# Nanobody mutations at a helical site on a TetR/AcrR regulator

This site, on a TetR/AcrR family transcriptional regulator from Alphaproteobacteria, mixes tryptophans and small helix residues with arginines and acidic side chains. A binder has to cover the nonpolar surface while leaving the charges either paired or exposed to water. All structures and binding changes described here are computational predictions, not observations.

Target sequence: MDATLVAQLDIPGMRPAKQKRSRDLVAELMRAGLALLKDRDFDRLSIADLCAATNITVGSFYARFDGKEAYIRALQSGVVEEARRAMRRDYRADIAWPRGLAGFIEWIVGTSVAWNRRYEGLVRASLRQAGRDPAAWTPLRELGQERVALALPIALSLLGRPPVVGDEDAIRFAFQILSGTVNNMILINPGPFSIHDEATPRMLSRAMLKLIEG

Starting nanobody: QVQLQESGGGLVQPGGSLRLSCAASGLTIRDNAMGWFRQAPGKEREFVAMITPGFGYTDYADSVKGRFTISRDNGKNTVYLQMDSLKPEDTAVYYCAAAFSGPYNGDKPEYYDSWGQGTQVTVSS

Backbone model:
């Protein structure tokens, strides 16, 4: 989360950060909130706790945000935009994939699991919020849709054969299984594998590959 | 705060070996693309090796393939560069770098958002 990205955010209830000082302050608040959400639920995260972790006053917080709900929306938007930039940089057809489809899927799963480990608290907060208001998931849903749109032509090119009817749906559904499984691991963690198990990326990659390749 | 601390550099004769270490704090090396770059005097930073997040697949610059090996110990949160069969042209400052959820092909400095201070490697008779 950097000051340049903060300058681009346009969130209801968030005041624009036009100066470097205010962009740096907002970026620090966002980094601190992400760290605290690793250890606690959003409902238990107080503005006082956030301010204490950053040495930023409560008054300075309210100079930037109308309240905690505007803050979490800004956090979601910042994390999503950061991820979108990385996907657009990294999901490129001109990269050589020497291990073919398996290497591509393994890279996707590895980066997805790493991302969800890093932002687990925010993802959990967003999932719980979506249970009350489905629109709260929209930024994360659109990010996932863009990932599939970028990945689909690459995966098709890596099949090692001409695409046939059903291949696009198999690829799309493989991403749906990935996202759904990771979300379930984060929200309720039913087992037997968790997002933190060393085996999880291998198991997810195997499942996706078997679905795509038949 | 992310910190990357290189160690293990020094003076070595041609044909010798060194092992560089990069201890990381403020990030988890398992979840980052980790790389080694080097910079000789008057030259730009040059890719040496990288290891991908998660699965740990490796890639190398052609000039070091077969001689250098990148590895990591997730338990110690440390990345290594084993350098064998060293040549005078390997003389440089070696930098450890990290990119969160980084690209599969991480062979350019601009892909990395965290850098160590560097450690000097000198290969001379």
């Amino acid at each position: 989360m950097d000051a340049t990205l903060v300058a681009q955010l346009d969130i209801p209830g968030m005041r624009p950060a036009k100066q470097k000082r205010s962009r740096d302050l907002v970026a620090e608040l966002m980094r601190a909130g992400l760290a605290l959400l690793k250890d606690r639920d959003f409902d238990r995260l107080s503005i006082a706790d956030l301010c204490a972790a950053t040495n930023i006053t409560v008054g300075s917080f309210y100079a930037r945000f109308d309240g905690k709900e505007a803050y979490i929306r800004a956090l979601q938007s910042g994390v999503v935009e950061e991820a979108r930039r990385a996907m657009r940089r990294d999901y490129r057809a001109d990269i050589a994939w020497p291990r073919g489809l398996a290497g591509f899927i393994e890279w996707i799963v590895g980066t997805s699991v790493a991302w969800n480990r890093r932002y687990e608290g925010l993802v959990r907060a967003s999932l719980r919020q979506a249970g009350r208001d489905p629109a709260a998931w929209t930024p994360l849903r659109e990010l996932g849709q863009e990932r599939v749109a970028l990945a689909l032509p690459i995966a098709l090119s890596l099949l090692g054969r001409p695409p046939v009817v059903g291949d696009e749906d198999a690829i799309r559904f493989a991403f749906q299984i990935l996202s759904g499984t990771v979300n379930n691991m984060i929200l309720i963690n039913p087992g037997p594998f968790s997002i933190h198990d060393e085996a999880t990326p291998r198991m997810l990659s195997r499942a996706m590959l078997k679905l795509i390749e038949g | 705060q992310v910190q990357l601390q290189e160690s293990g550099g020094g003076l070595v004769q041609p044909g010798g070996s060194l092992r560089l270490s990069c201890a990381a704090s403020g990030l988890t090396i398992r979840d980052n693309a980790m790389g080694w770059f080097r910079q000789a005097p008057g030259k730009e930073r040059e890719f040496v090796a990288m290891i991908t997040p998660g699965f740990g697949y490796t890639d190398y610059a052609d000039s070091v393939k077969g001689r250098f090996t990148i590895s990591r110990d997730n338990g110690k949160n440390t990345v290594y560069l084993q350098m064998d069969s060293l040549k005078p042209e390997d003389t440089a400052v070696y930098y450890c770098a990290a990119a969160f959820s980084g690209p599969y092909n991480g062979d350019k400095p601009e892909y990395y958002d965290s850098w160590g201070q560097g450690t000097q490697v000198t290969v001379s008779s």

Numbering is sequential along each chain, without an antibody scheme. Each mutant is compared with the template, the best design up to that point.

## Arg30Tyr/Phe100Gln/Pro103Tyr

Arg30Tyr/Phe100Gln/Pro103Tyr is predicted to be strongly deleterious. In the template, CDR1 Arg30 forms a salt bridge with target Glu198, while CDR3 Phe100 lies against target Ala114, Trp115 and Arg118, and Pro103 against target Asp90. The mutant cannot be placed reliably, so lost charge pairing and aromatic packing are only possible causes.

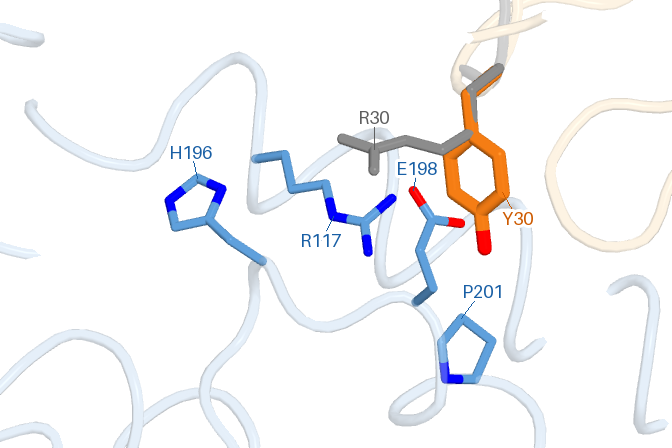
Arg30Tyr is overlaid on the template's pose, with the old side chain gray, the new one orange and target residues, including Arg117 and Glu198, blue. Throughout, dashed lines are the polar contacts of just the one model drawn; some don't hold up in repeat predictions, and the text doesn't count them.

## Phe55Lys/Ser101Gln/Gly102Gln

The prediction for Phe55Lys/Ser101Gln/Gly102Gln is strongly deleterious, with no dependable binding geometry. Lysine puts a charge where the CDR2 Phe55 ring meets target Glu106, Pro201 and Arg202. Glutamine may also crowd CDR3, where the Gly102 backbone hydrogen-bonds to target Trp107.

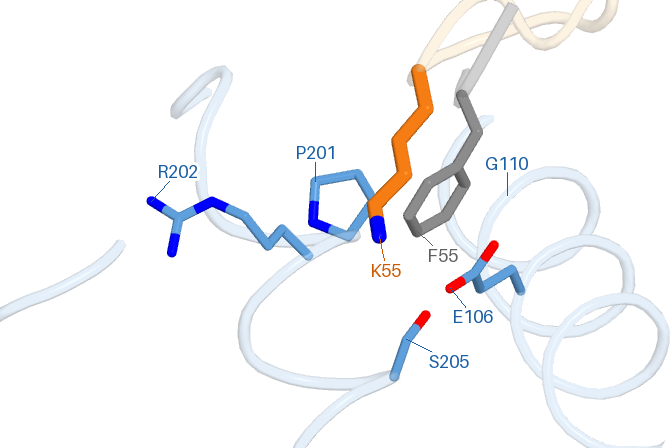
Phe55Lys is shown with target Glu106, Pro201 and Arg202.

## Pro53Tyr/Phe100Leu/Tyr104Asn

Pro53Tyr/Phe100Leu/Tyr104Asn is predicted to be highly deleterious. It enlarges a marginal CDR2 contact and removes the rings of CDR3 Phe100 and Tyr104, the latter resting on target Trp97, Pro98 and Trp107. Lost nonpolar cover is a plausible cause, but the mutant's placement is too uncertain to tell.

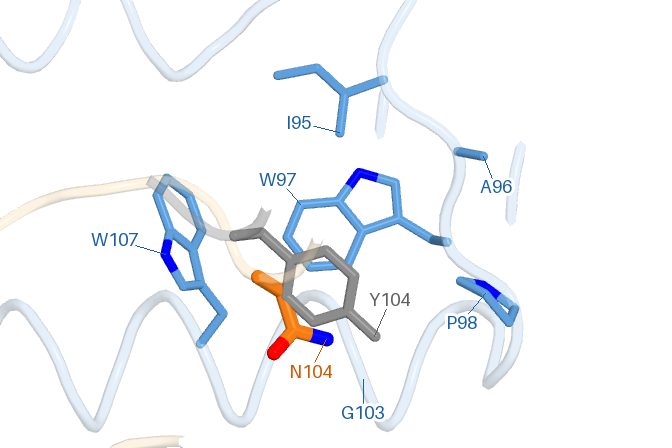
Tyr104Asn appears beside target Trp97, Pro98 and Trp107.

## Gly54Asn/Phe100Asp

Gly54Asn/Phe100Asp is predicted to be strongly beneficial and becomes the template. In CDR2, Gly54 has no stable partner, whereas Asn54 packs against target Gly110 and Pro201 and hydrogen-bonds to the Gly110 backbone and Arg117. A glycine in the target helix probably leaves room for this side chain.

Binder Asp100 gives up target Ala114 and Trp115 but keeps Arg118, adding a backbone hydrogen bond to it, as does binder Asp31. Neither mutation can be credited alone.

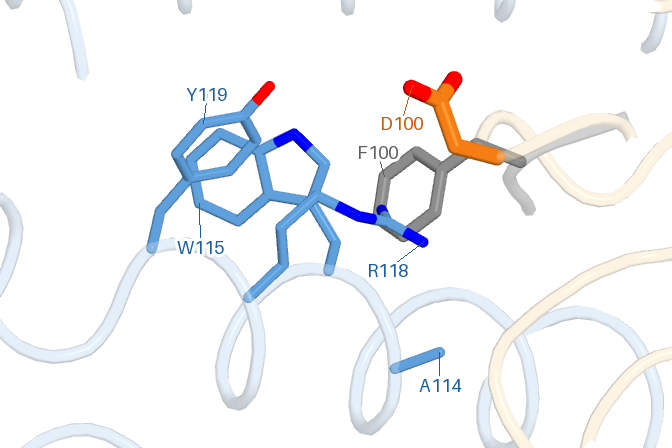
Phe100Asp is shown with target Ala114, Trp115 and Arg118.

## Tyr57Leu/Ser101Arg/Tyr111Phe

A strongly deleterious effect is predicted for Tyr57Leu/Ser101Arg/Tyr111Phe. Each mutation removes a hydroxyl from a hydrogen-bonding residue: binder Tyr57, Ser101 and Tyr111 bond to target Glu106, Arg89 and Arg92, respectively. The new arginine might also repel target Arg89, though no trustworthy structure is available to check.

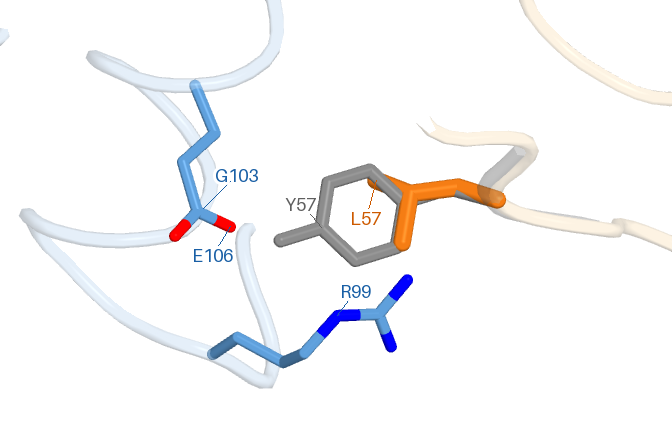
Tyr57Leu is overlaid on the template's pose near target Arg99 and Glu106.

## Asp100Phe/Ser101Leu/Tyr104Pro

Asp100Phe/Ser101Leu/Tyr104Pro is predicted to be beneficial, and all three CDR3 mutations are carried forward. Restored Phe100 reaches beyond target Arg118 to Glu82, Ala114, Trp115 and Tyr119. Leu101 lies against target Glu82, Ala86 and Trp115 and retains a hydrogen bond to Arg89 through its backbone. Pro104 keeps target Trp97 and Trp107 while trading Ile95 for Asp90.

Better burial around target Trp115 may outweigh the backbone hydrogen bonds lost at binder positions 31, 100 and 102.

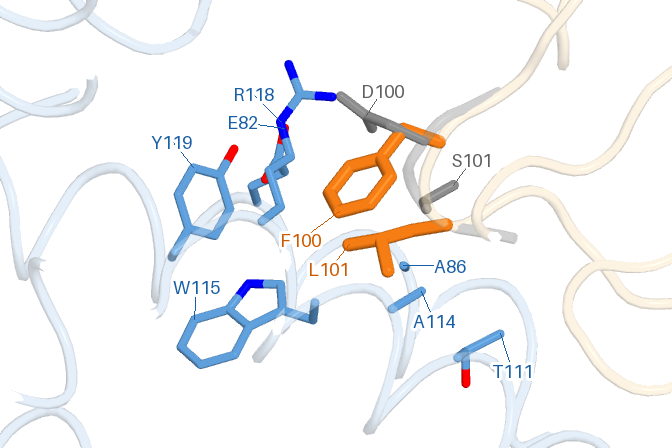
Ser101Leu and Asp100Phe are drawn with target Glu82, Ala86, Trp115 and Arg118.

## Phe55His/Pro103Val/Pro104Ala

Phe55His/Pro103Val/Pro104Ala comes out as strongly deleterious in the prediction. Binder His55 gains hydrogen bonds to target Ser205 and the Glu106 backbone but leaves Gly110. Val103 only grazes target Arg89, against which proline packs, while Ala104 keeps its predecessor's partners. The cost may lie in burying a more polar ring or loosening a loop stiffened by prolines.

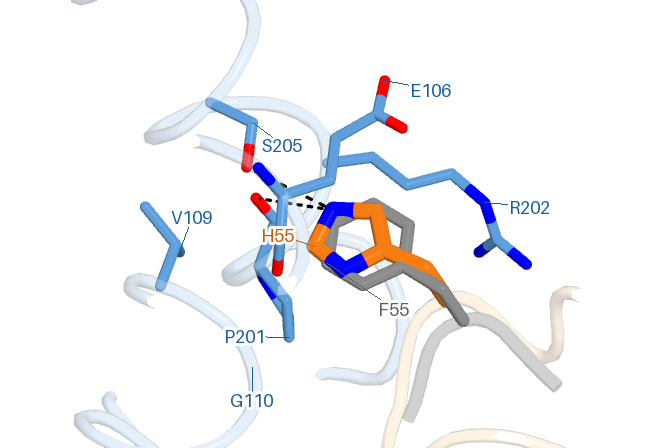
Phe55His is shown among target Glu106, Gly110, Pro201 and Ser205.

## Tyr57Gly/Phe100Pro/Gly102Asn

Tyr57Gly/Phe100Pro/Gly102Asn is predicted to be deleterious. Binder Gly57 loses target Arg99 and Glu106, and Pro100 retains only target Arg118. Asn102 adds hydrogen bonds to target Trp107 and Thr111, apparently too little to replace the aromatic packing.

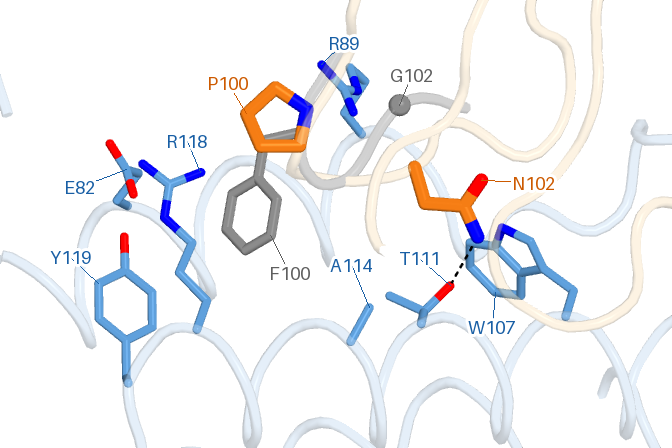
Phe100Pro and Gly102Asn appear with target Trp107, Thr111 and Arg118.

## Phe55Met/Phe100Tyr/Pro103Tyr

For Phe55Met/Phe100Tyr/Pro103Tyr, the predicted effect is highly deleterious. Of the target patch under binder Phe55, methionine keeps only Glu106, suggesting that a flexible chain substitutes poorly for a flat ring. Tyr100 loses target Glu82 and Ala114, and Tyr103 exchanges target Arg89 for Trp97 and Trp107.

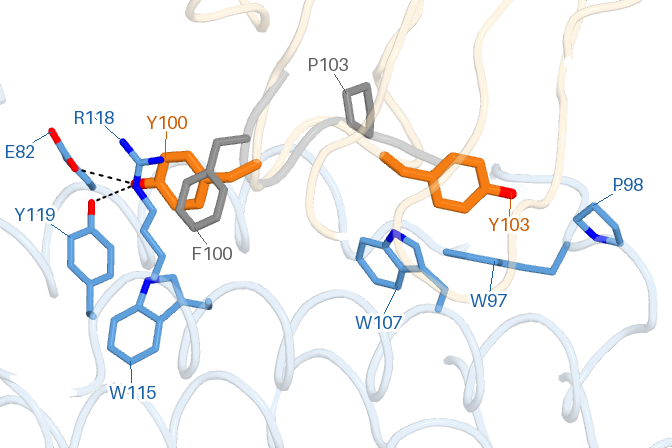
Phe100Tyr and Pro103Tyr are shown with target Trp97, Trp107, Trp115 and Arg118.

## Phe55Trp/Tyr57Arg

Phe55Trp/Tyr57Arg is predicted to be deleterious. Binder Trp55 keeps most of phenylalanine's partners, but both it and Asn54 lose their packing against target Gly110. Arg57 forms a salt bridge with target Glu106 yet sits close to target Arg99, so repulsion may offset the gain. Neutral tyrosine touches both without that conflict.

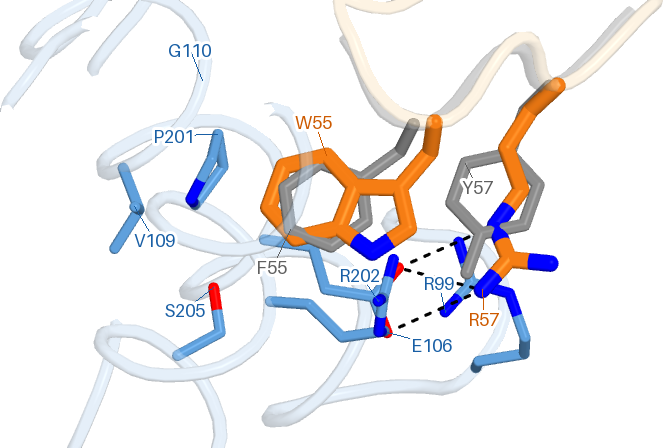
Phe55Trp and Tyr57Arg are drawn beside target Arg99, Glu106 and Pro201.

## Pro53Phe/Tyr57Arg/Leu101Tyr

A strongly deleterious result is predicted for Pro53Phe/Tyr57Arg/Leu101Tyr. Binder Phe53 loses proline's light touch on target Thr111, and Arg57 again approaches target Arg99. Tyr101 hydrogen-bonds to target Trp115 and trades Glu82 for Ala83 and Thr111. The nanobody shifts, perhaps to fit the added bulk, and its Phe55 and Phe100 lose target Gly110 and Glu82, respectively.

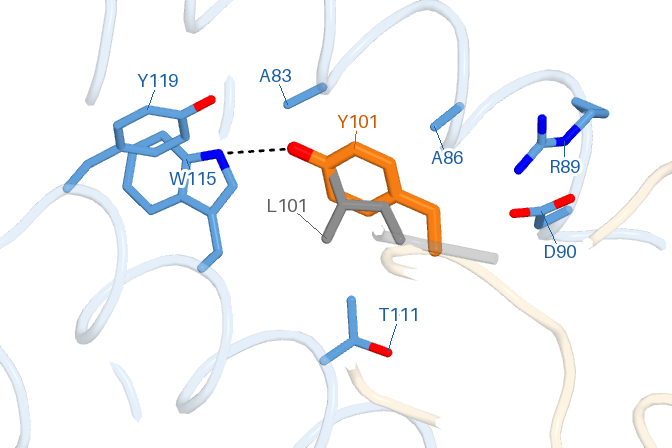
Leu101Tyr is shown with target Ala83, Ala86, Thr111 and Trp115.

## Ala33Thr/Asn54Val/Gly106Ala

Ala33Thr/Asn54Val/Gly106Ala is predicted to be beneficial and is adopted as the template. Binder Val54 gives up asparagine's hydrogen bonds but still packs against target Gly110 and Pro201, suggesting that filling this space matters more than polarity. Elsewhere, binder Thr52 gains target Trp107, Phe55 gains target Val109, and the Gly102 backbone bonds to target Arg89.

Binder positions 33 and 106 make no lasting target contact before or after, so any contribution from them is probably indirect.

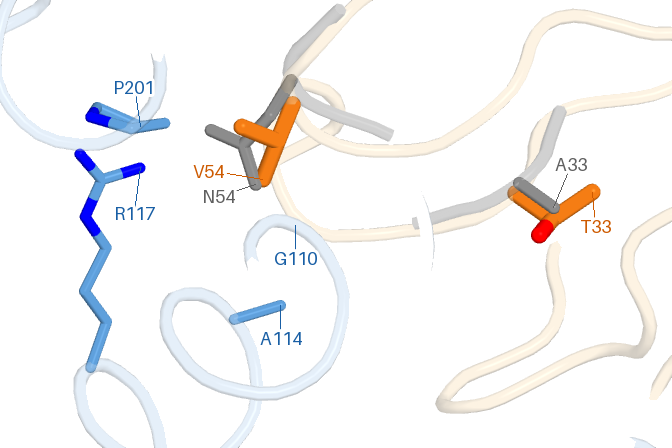
Asn54Val and Ala33Thr appear with target Gly110, Arg117 and Pro201.

## Arg30Glu/Pro53Met

Arg30Glu/Pro53Met is predicted to be neutral, and the template stays. Binder Arg30 pairs with target Glu198 despite the nearby positive charge of Arg117; Glu30 pairs with that arginine instead. Met53 packs against target Trp107 and Thr111, where proline only brushes Trp107. The contacts do not explain why these apparent gains bring no benefit.

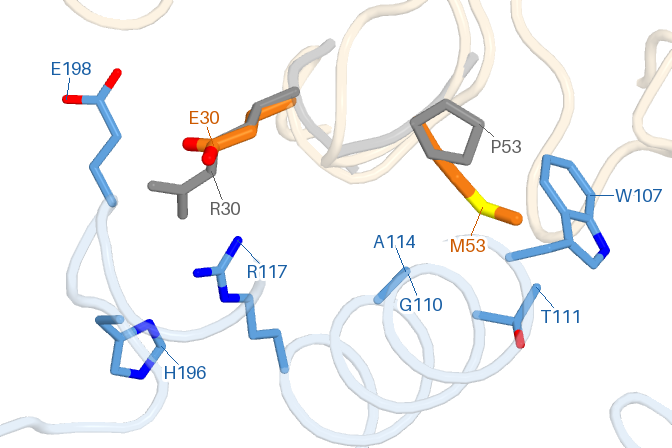
Arg30Glu and Pro53Met are shown with target Trp107, Thr111, Arg117 and Glu198.

## Arg30His/Phe100Tyr/Gly102Gln

The prediction for Arg30His/Phe100Tyr/Gly102Gln is strongly deleterious. Binder His30 loses the salt bridge to target Glu198 without forming another. Tyr100 hydrogen-bonds to target Trp115 but packs only against Arg118, and Gln102 switches its backbone bond from target Arg89 to Trp107. Lost charge pairing and reduced packing may both contribute.

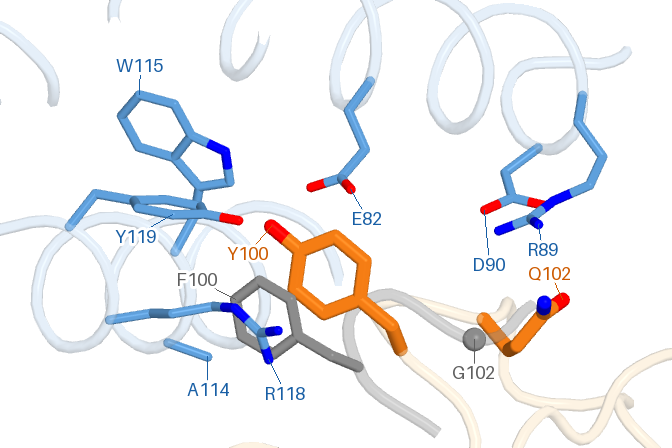
Phe100Tyr and Gly102Gln are drawn with target Arg89, Trp115 and Arg118.

## Phe55Ser/Phe100Tyr/Leu101Ile

Phe55Ser/Phe100Tyr/Leu101Ile is predicted to be highly deleterious. Binder Ser55 holds none of the ring's contacts, and nearby Tyr57 loses target Glu106. Tyr100 gives up target Glu82 and Ala114, while Ile101 loses target Glu82 and Trp115, perhaps because it branches closer to the backbone than leucine.

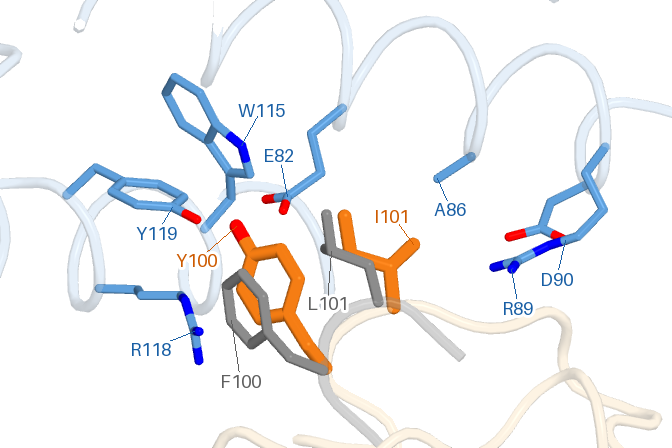
Phe100Tyr and Leu101Ile appear beside target Glu82, Ala86 and Trp115.

## Tyr57Val/Phe100Tyr

A deleterious effect is predicted for Tyr57Val/Phe100Tyr. Binder Val57 loses target Arg99 and Glu106, probably for lack of reach. Tyr100 again misses target Glu82 and Ala114, suggesting that the extra hydroxyl changes how the ring sits.

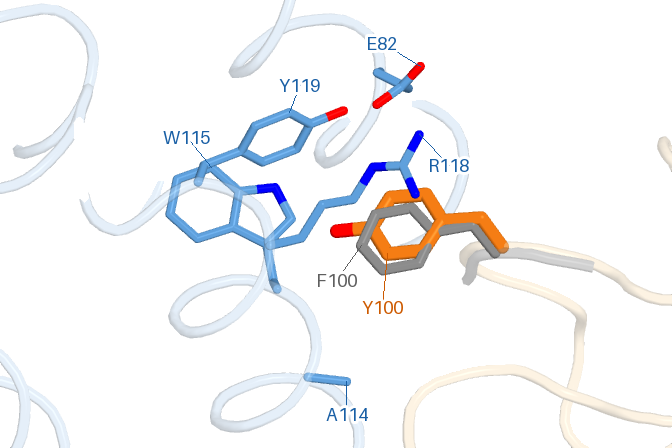
Phe100Tyr is shown with target Glu82, Ala114, Trp115, Arg118 and Tyr119.

## Ile29Val/Tyr57Thr/Leu101Gly

Ile29Val/Tyr57Thr/Leu101Gly is predicted to be deleterious. Binder position 29 has no stable target contact either way. Thr57 loses target Arg99 and Glu106, and Gly101 loses all of leucine's partners. Binder Phe100 also leaves target Glu82 and Tyr119, so leucine may help to position its neighbour.

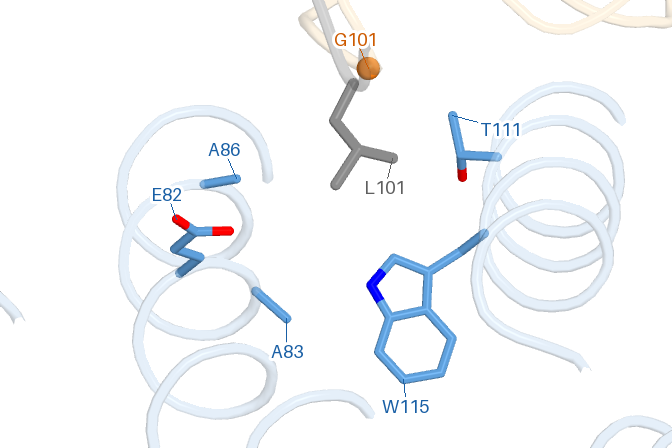
Leu101Gly is drawn with target Glu82, Ala86 and Trp115.

## Ala33Thr/Gly54Val/Ser101Leu/Tyr104Pro/Gly106Ala

The best design overall carries these net mutations. It is predicted to bind far better than the starting nanobody, and its interface is modelled with confidence.

Final sequence: QVQLQESGGGLVQPGGSLRLSCAASGLTIRDNTMGWFRQAPGKEREFVAMITPVFGYTDYADSVKGRFTISRDNGKNTVYLQMDSLKPEDTAVYYCAAAFLGPPNADKPEYYDSWGQGTQVTVSS

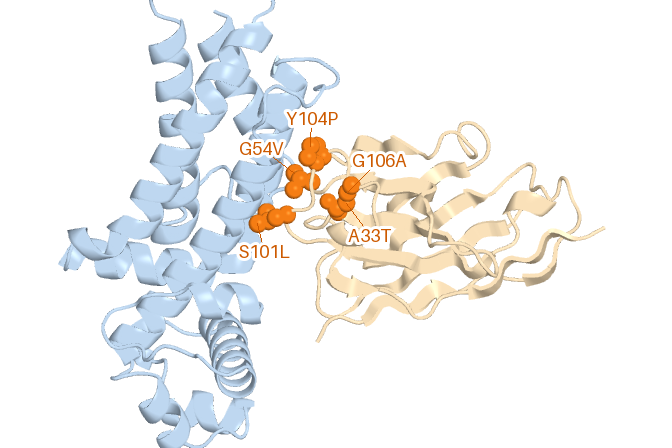
The final complex shows the target in pale blue and the binder in pale orange, with side chains that differ from the start as orange spheres.

## What the target wants from a binder

The predictions favor closely fitting, mostly nonpolar side chains, although no mutation is tested alone. In binder CDR2, they favor compact Val54 and aromatic Phe55 over target Gly110 and Pro201, with neutral Tyr57 spanning target Arg99 and Glu106.

In CDR3, they favor Phe100 and Leu101 around target Trp115, Gly102 and Pro103 beside target Arg89, and Pro104 against target Trp97 and Trp107. Aspartate at position 100 also occurs in an improved mutant, so that ring is not indispensable. In CDR1, Asp31 pairs with target Arg117, and position 30 appears to accept either charge when it finds a partner.

The changes to avoid, on these predictions, are replacing binder Phe55, shortening Tyr57 or making it positive, adding a hydroxyl to Phe100, and trading close packing for extra hydrogen bonds.